The starting design is an antibody Fv that sits across the helices and neighboring loops of a phage gp6-like head-tail connector protein from Enterobacteriaceae. Its heavy chain meets an aspartate-rich surface around the target's N-terminus, while its light chain lays CDR-L1 over a more hydrophobic patch.

Starting design: VH: QVQLVQSGAEVKKPGASVKVSCKASGYTLTYYDIEWVRQAPRQGLEWMGEIYNEVGTTRLNQKFKDRVTMTRDTSTSTVYMELSSLRSEDTAVYYCARDTSRIYLAYWGQGTLVTVSS VL: DIVMTQTPLSLSVTPGQPASISCRSSQSLLVPFDLNLLYWYLHKPGQPPQLLIYEASNRFSGVPDRFSGSGSGTDFTLKISRVEAEDVGVYYCMQFLESPYTFGGGTKVEIK

Target: MAITLDEMRKQCRIDDTDDDDQLTGVYLPAAIRGVESRINRLIYDDAVPEGDDTGLVLDGDIKLAVLMLVGHFYENREATASGAVNEIPLALSFLIDPWRLIAL

Folding the sequences together gives this model.
Amino acid sequence: MAITLDEMRKQCRIDDTDDDDQLTGVYLPAAIRGVESRINRLIYDDAVPEGDDTGLVLDGDIKLAVLMLVGHFYENREATASGAVNEIPLALSFLIDPWRLIAL
Amino acid sequence: QVQLVQSGAEVKKPGASVKVSCKASGYTLTYYDIEWVRQAPRQGLEWMGEIYNEVGTTRLNQKFKDRVTMTRDTSTSTVYMELSSLRSEDTAVYYCARDTSRIYLAYWGQGTLVTVSS
Amino acid sequence: DIVMTQTPLSLSVTPGQPASISCRSSQSLLVPFDLNLLYWYLHKPGQPPQLLIYEASNRFSGVPDRFSGSGSGTDFTLKISRVEAEDVGVYYCMQFLESPYTFGGGTKVEIK
């Protein structure tokens, strides 16, 4: 299931529309990329395509992690706009590290 | 499979309005946003605006803000773009396109030709 | 508004030869995690535009691997390693960093 605008607004405790374009256009794609980079696996909206043996669907712990990272970007939106935020918070890494694909 | 099927071609006079429909199938309309893009003859692509289908709000290109309205009907899985006070330079093919969570303009409708002439 | 400038305006390419298209933005499109909000589309007459490359370098599903994107910040390149007849059309870059979302002026690719 996709992450919706309403879910992101709730995560960030937003009750207006002023940040809708940032949430959907910047924070969500960046959050997905950030989780992918950490776990070394691709994340898909609905289903993992044939040929990708290690991909994950955007649900469960992965969805929670993406939402938390969107909230993190929103909380730090001055730094996020400049591209300075490139690290995943430690608490978030504990949530997603069990999903990491580690090459030997 | 995701499909966006648009309403048929229209011929309008200057000053009239046109309402183009875009019916979505293969997914739940409210999960993904729809963008509108047009191309006038011998010109490039131009973004007109977007509708956030879950909440029903829009973000419009300022160029069209006074003349464009975007709406959706979740019960029929259909979005609409209405352009008012038509001018000859509004002659174009109008496209709807669906985003994914990460990818903009991933799936496109077939396009709707709107011709504005006297 | 972010201005997107494409060069060249047109290319005439011998079948099987490479092609390269440049896109420059008036401001950086870079956001966290090395993500660039830059997209490439191919528009053939009589068809809707089709997505080729998202986020500067990622091929969309079904796009042949002869297409590749590169670049970061303000400078981006689309390359076609071996141009085929089906690649003819107008190529557009587009930014999705801030509204209004804007396209480059387009690059027409023809077979000679």

Residues are numbered sequentially along each chain. All structures and effects here are computed, and none has been confirmed by experiment. Each round alters the template, meaning the best design so far.

Round 1 tries heavy-chain Ser101→Lys, and the modelled interaction gets much weaker. This CDR-H3 serine hydrogen-bonds to target Asp45 through both backbone and side chain. The variant cannot be placed reliably, but lysine may be too long for the site despite its complementary charge.

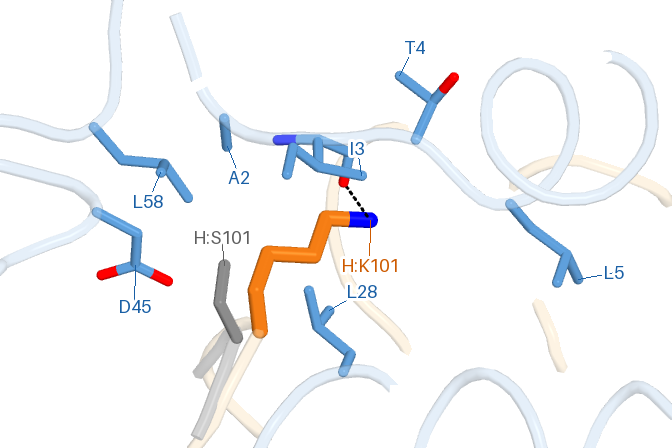
Heavy-chain Ser101→Lys near target Ile3 and Asp45, with the old side chain gray, the new one orange and target residues blue. Only one of the repeated predictions is pictured each time, with dashes for its possible hydrogen bonds; the description keeps to bonds found in a majority of the models.

With heavy-chain Glu54→Tyr in round 2, the predicted interaction weakens sharply. The CDR-H2 glutamate hydrogen-bonds to target Thr4 and the backbone of Leu5 and Asp6, at the start of a helix. No dependable pose emerges for tyrosine, whose ring may crowd that spot.

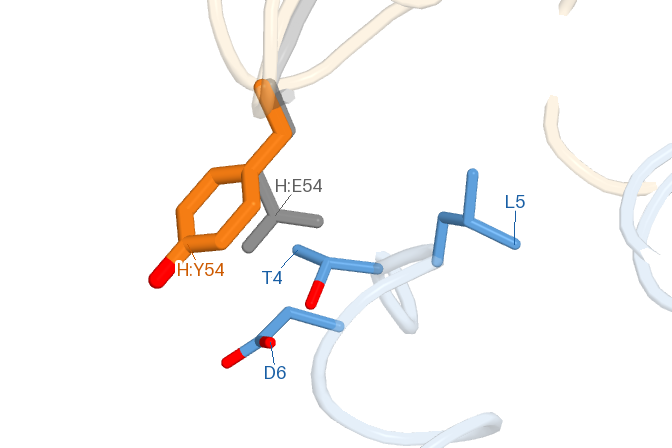
Heavy-chain Glu54→Tyr, laid onto the template's pose beside target Thr4, Leu5 and Asp6.

Round 3 pairs heavy-chain Tyr32→Arg with heavy-chain Glu54→Arg, giving a far weaker modelled interaction. In the template, the CDR-H1 tyrosine rests against target Ala2 and Asp45 and hydrogen-bonds to the latter. Arginines might seem suited to this acidic surface, but the pose becomes uncertain, and neither substitution can be blamed alone.

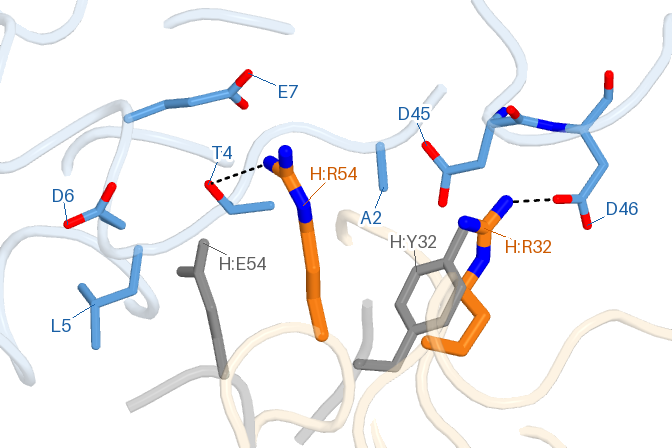
Heavy-chain Tyr32→Arg and Glu54→Arg near target Ala2, Asp6 and Asp45.

Heavy-chain Tyr32→Leu and light-chain Leu97→Gly together weaken the computed interaction in round 4. Leucine cannot supply the tyrosine's hydrogen bond, while glycine removes a CDR-L3 side chain that only grazes target Val26. Either could matter, and there is no trustworthy pose to consult.

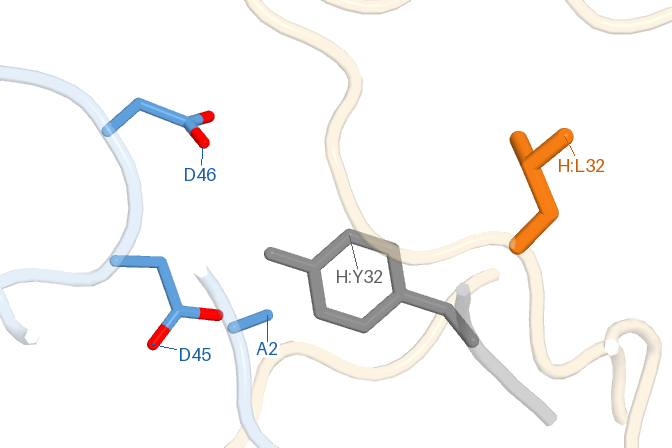
Heavy-chain Tyr32→Leu near target Ala2, Asp45 and Asp46.

In round 5, heavy-chain Tyr32→Glu leaves the modelled interaction much weaker. The variant's placement is unresolved, but trading a hydrogen-bonding ring for a negative charge beside target Asp45 plausibly costs packing and adds repulsion.

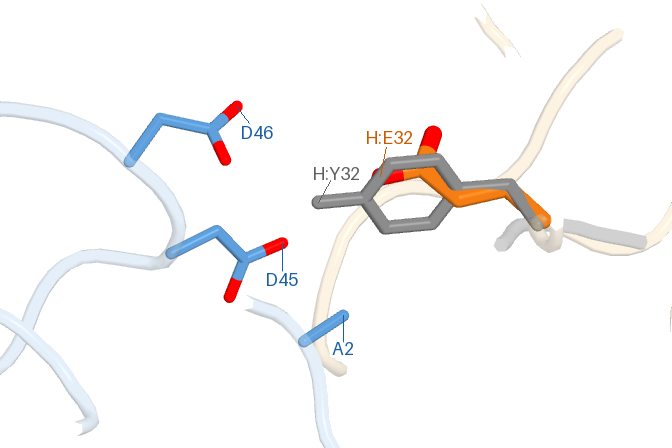
Heavy-chain Tyr32→Glu, laid onto the template's pose beside target Ala2, Asp45 and Asp46.

Round 6 combines heavy-chain Tyr104→Lys with light-chain Asn58→Arg, and the modelled interaction gets stronger. The lysine gives up the tyrosine's packing and hydrogen bond at target Gly25, and now only brushes the surface. In CDR-L2, where asparagine had no steady contact, arginine forms a salt bridge with target Glu36, despite lying near target Arg33.

That target arginine gains a salt bridge with light-chain Glu55 and hydrogen bonds to the backbone of light-chain Phe33 and Asp34. This polar network may explain the gain, though the substitutions are not tested separately. Both enter the template.

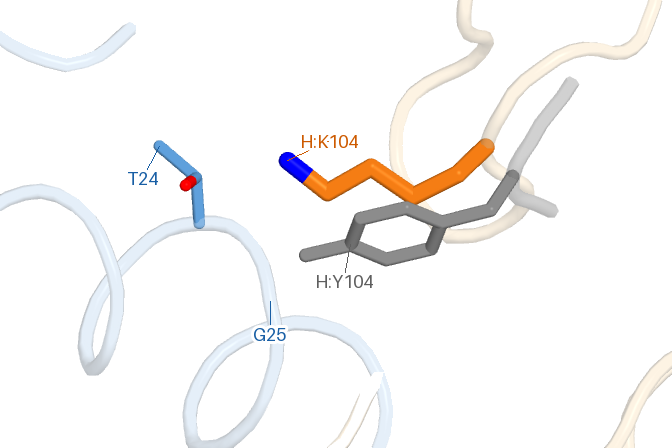
Heavy-chain Tyr104→Lys beside target Thr24 and Gly25.

Heavy-chain Arg59→Phe, in round 7, leaves the predicted interaction about the same. Phenylalanine still leans on target Asp21 but loses the salbridge to it and the hydrogen bond to target Thr17's backbone. Those polar links seem dispensable, although the template keeps arginine.

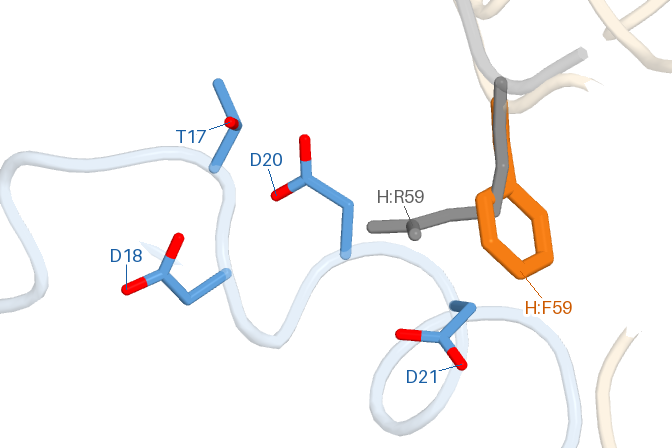
Heavy-chain Arg59→Phe near target Thr17 and Asp21.

Round 8 brings light-chain Asp34→Trp, with no real change in modelled strength. The hydrogen bond to target Arg33 comes from the binder's backbone, so it survives the swap. Light-chain Phe33 picks up contact with target Leu69 to no evident benefit, and the aspartate stays.

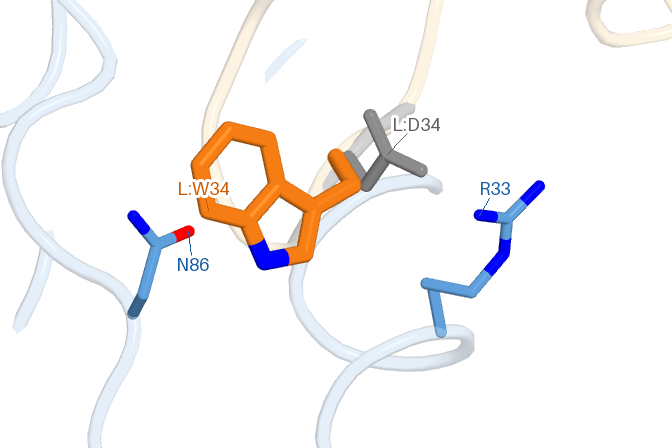
Light-chain Asp34→Trp near target Arg33 and Asn86.

After heavy-chain Thr58→Ser in round 9, the computed interaction holds level. Neither residue touches the target consistently, and the loss of contact between heavy-chain Val55 and target Arg9 appears to cost little. The template is unchanged.

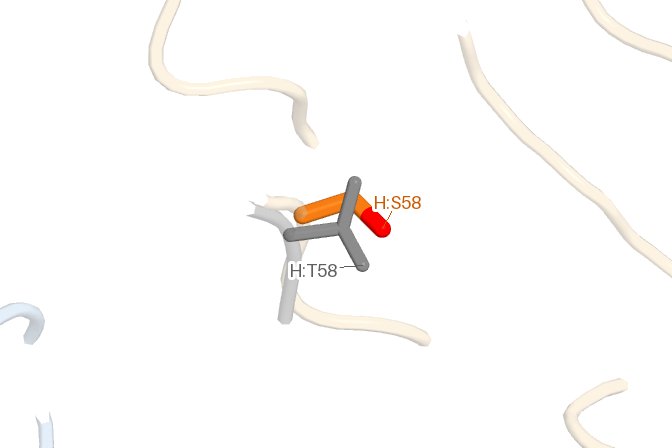
Heavy-chain Thr58→Ser, with no target residue close enough to draw.

Round 10 makes heavy-chain Glu54→Ile and light-chain Glu55→Asp, and the modelled interaction becomes far weaker. Isoleucine's side chain cannot hydrogen-bond to the start of the target helix, and the shorter aspartate may fall short of target Arg33. With paired substitutions and no reliable pose, both explanations are tentative.

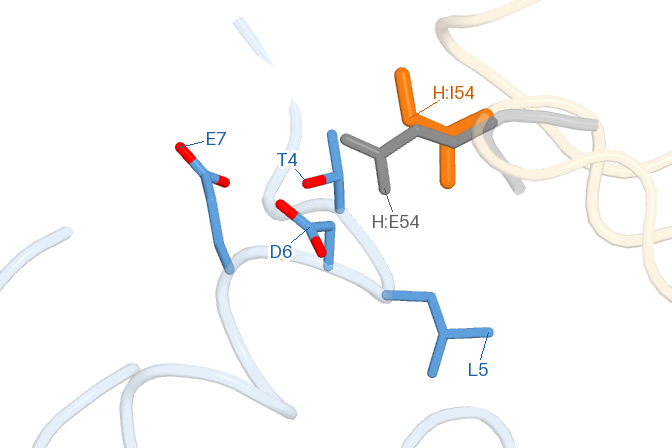
Heavy-chain Glu54→Ile, laid onto the template's pose beside target Thr4, Leu5 and Asp6.

Heavy-chain Glu54→Ser strengthens the predicted interaction in round 11. Serine loses the hydrogen bond to target Thr4 but keeps those to the backbone of Leu5 and Asp6, without putting a negative charge beside that aspartate. Heavy-chain Val55 now settles against target Leu5 and Asp6, and heavy-chain Thr57 hydrogen-bonds to target Arg9.

The site seems to suit a compact, neutral hydrogen-bonding group, which tyrosine, arginine and isoleucine do not offer. Serine joins the template.

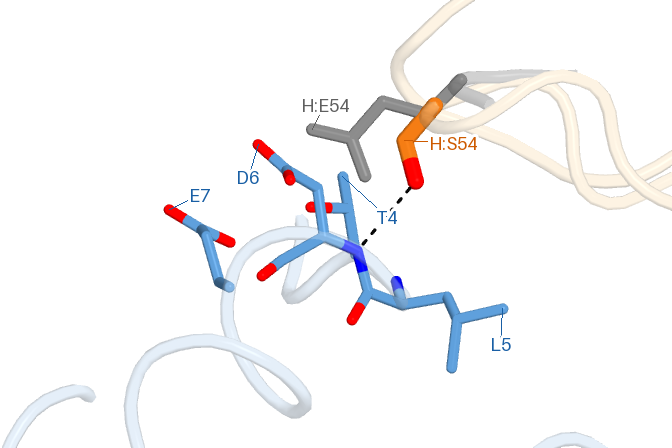
Heavy-chain Glu54→Ser beside target Thr4, Leu5 and Asp6.

Round 12 tests heavy-chain Thr100→Ala, and the modelled interaction comes out much weaker. Threonine only skims target Asp45, whereas alanine packs against it, and heavy-chain Arg98 gains a salt bridge with target Asp46. However, heavy-chain Tyr32 loses its hold on target Asp45, and heavy-chain Ser54 its bond to target Leu5. The threonine may help shape CDR-H3 so that neighboring loops line up.

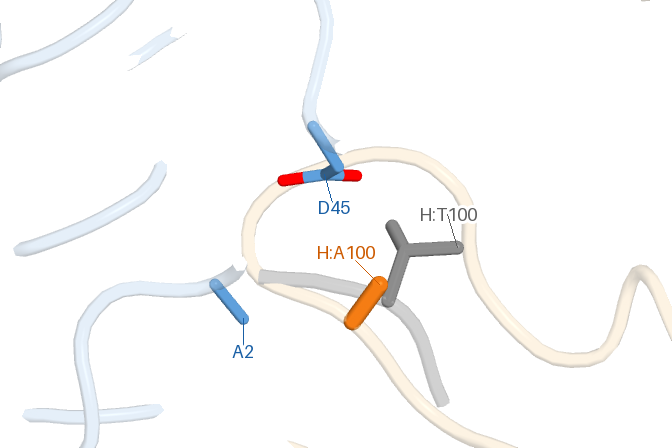
Heavy-chain Thr100→Ala near target Ala2 and Asp45.

In round 13, heavy-chain Ser101→Ile greatly weakens the computed interaction. Isoleucine keeps the backbone bond to target Asp45 and adds packing on target Leu28 and Ile32, but lacks the hydroxyl that bonds to Asp45 and the backbone of target Ile3. The pose shifts, and heavy-chain Tyr32 bonds to the backbone of target Asp45 instead of its side chain. Together with the lysine result, this suggests the position needs something small and polar.

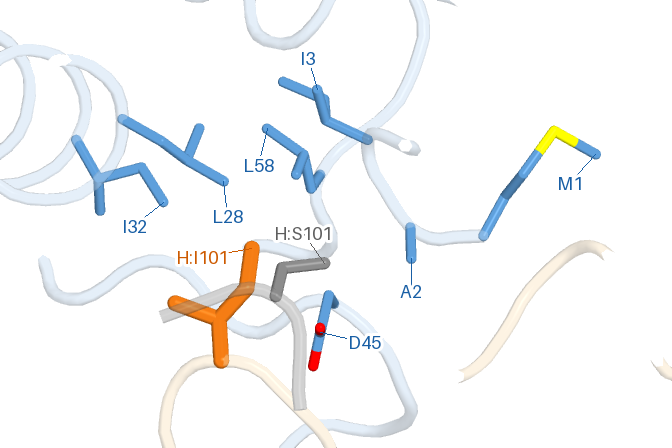
Heavy-chain Ser101→Ile among target Ile3, Leu28, Ile32 and Asp45.

Round 14 couples heavy-chain Val55→Leu with light-chain Asp34→Gly, and the modelled interaction gets weaker. Leucine touches the same target residues as valine, while glycine's backbone bonds to target Asn86 in place of Arg33. Hydrogen bonds from heavy-chain Ser54 to target Leu5 and heavy-chain Thr57 to target Arg9 disappear. Extra bulk may displace CDR-H2, or glycine may loosen CDR-L1.

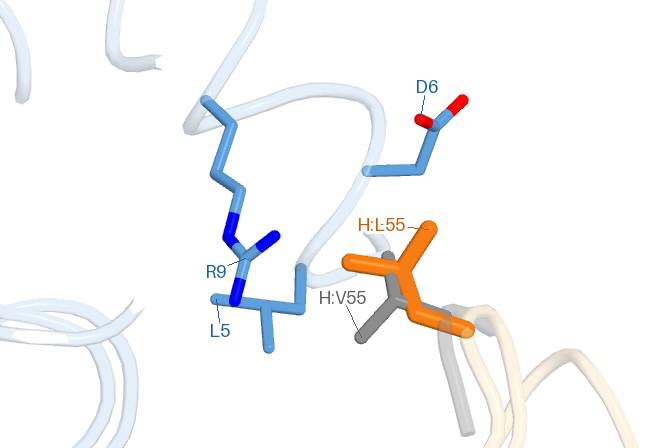
Heavy-chain Val55→Leu beside target Leu5, Asp6 and Arg9.

Heavy-chain Tyr31→Ala makes little difference to the predicted interaction in round 15. Both side chains sit at the fringe, scarcely reaching target Ala2 and Thr4. Heavy-chain Thr57 loses its contacts with target Thr17 and Asp20 without apparent penalty, and the substitution is not carried forward.

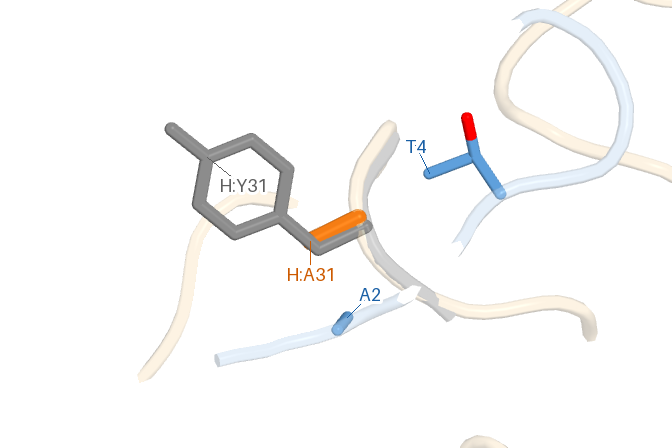
Heavy-chain Tyr31→Ala near target Ala2 and Thr4.

The best design overall is the round 11 template, carrying heavy-chain Glu54→Ser and Tyr104→Lys and light-chain Asn58→Arg. Its modelled interaction is much stronger than the starting design's, and its interface is predicted with confidence.

Final design: VH: QVQLVQSGAEVKKPGASVKVSCKASGYTLTYYDIEWVRQAPRQGLEWMGEIYNSVGTTRLNQKFKDRVTMTRDTSTSTVYMELSSLRSEDTAVYYCARDTSRIKLAYWGQGTLVTVSS VL: DIVMTQTPLSLSVTPGQPASISCRSSQSLLVPFDLNLLYWYLHKPGQPPQLLIYEASRRFSGVPDRFSGSGSGTDFTLKISRVEAEDVGVYYCMQFLESPYTFGGGTKVEIK

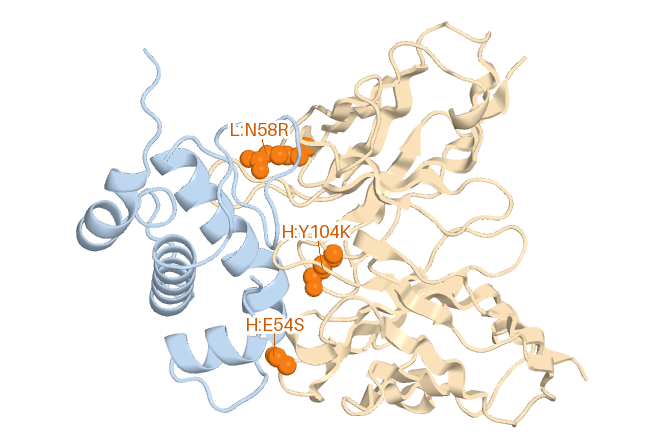
The final complex, with the target pale blue, the binder pale orange and side chains that differ from the start as orange spheres.

Against this target, the predictions favor small hydrogen-bonding residues at close quarters: heavy-chain Ser54 at the backbone of target Leu5 and Asp6, and heavy-chain Ser101 at target Asp45. They also favor the ring and hydroxyl of heavy-chain Tyr32 on that same aspartate, with heavy-chain Thr100 kept in support. Light-chain Glu55 and Arg58 provide matching charges for target Arg33 and Glu36. Light-chain Val31, Pro32, Phe33, Leu35 and Leu37 supply hydrophobic packing around target Val26, Ala30, Phe73 and Ile88, though no round varies them.

The models disfavor bulky replacements at heavy-chain positions 54 and 101, acidic side chains beside target Asp6 or Asp45, and extra packing bought at the expense of the central hydrogen bonds. Heavy-chain positions 31, 58 and 59 and light-chain position 34 each tolerate the lone substitution tried there, with no predicted gain.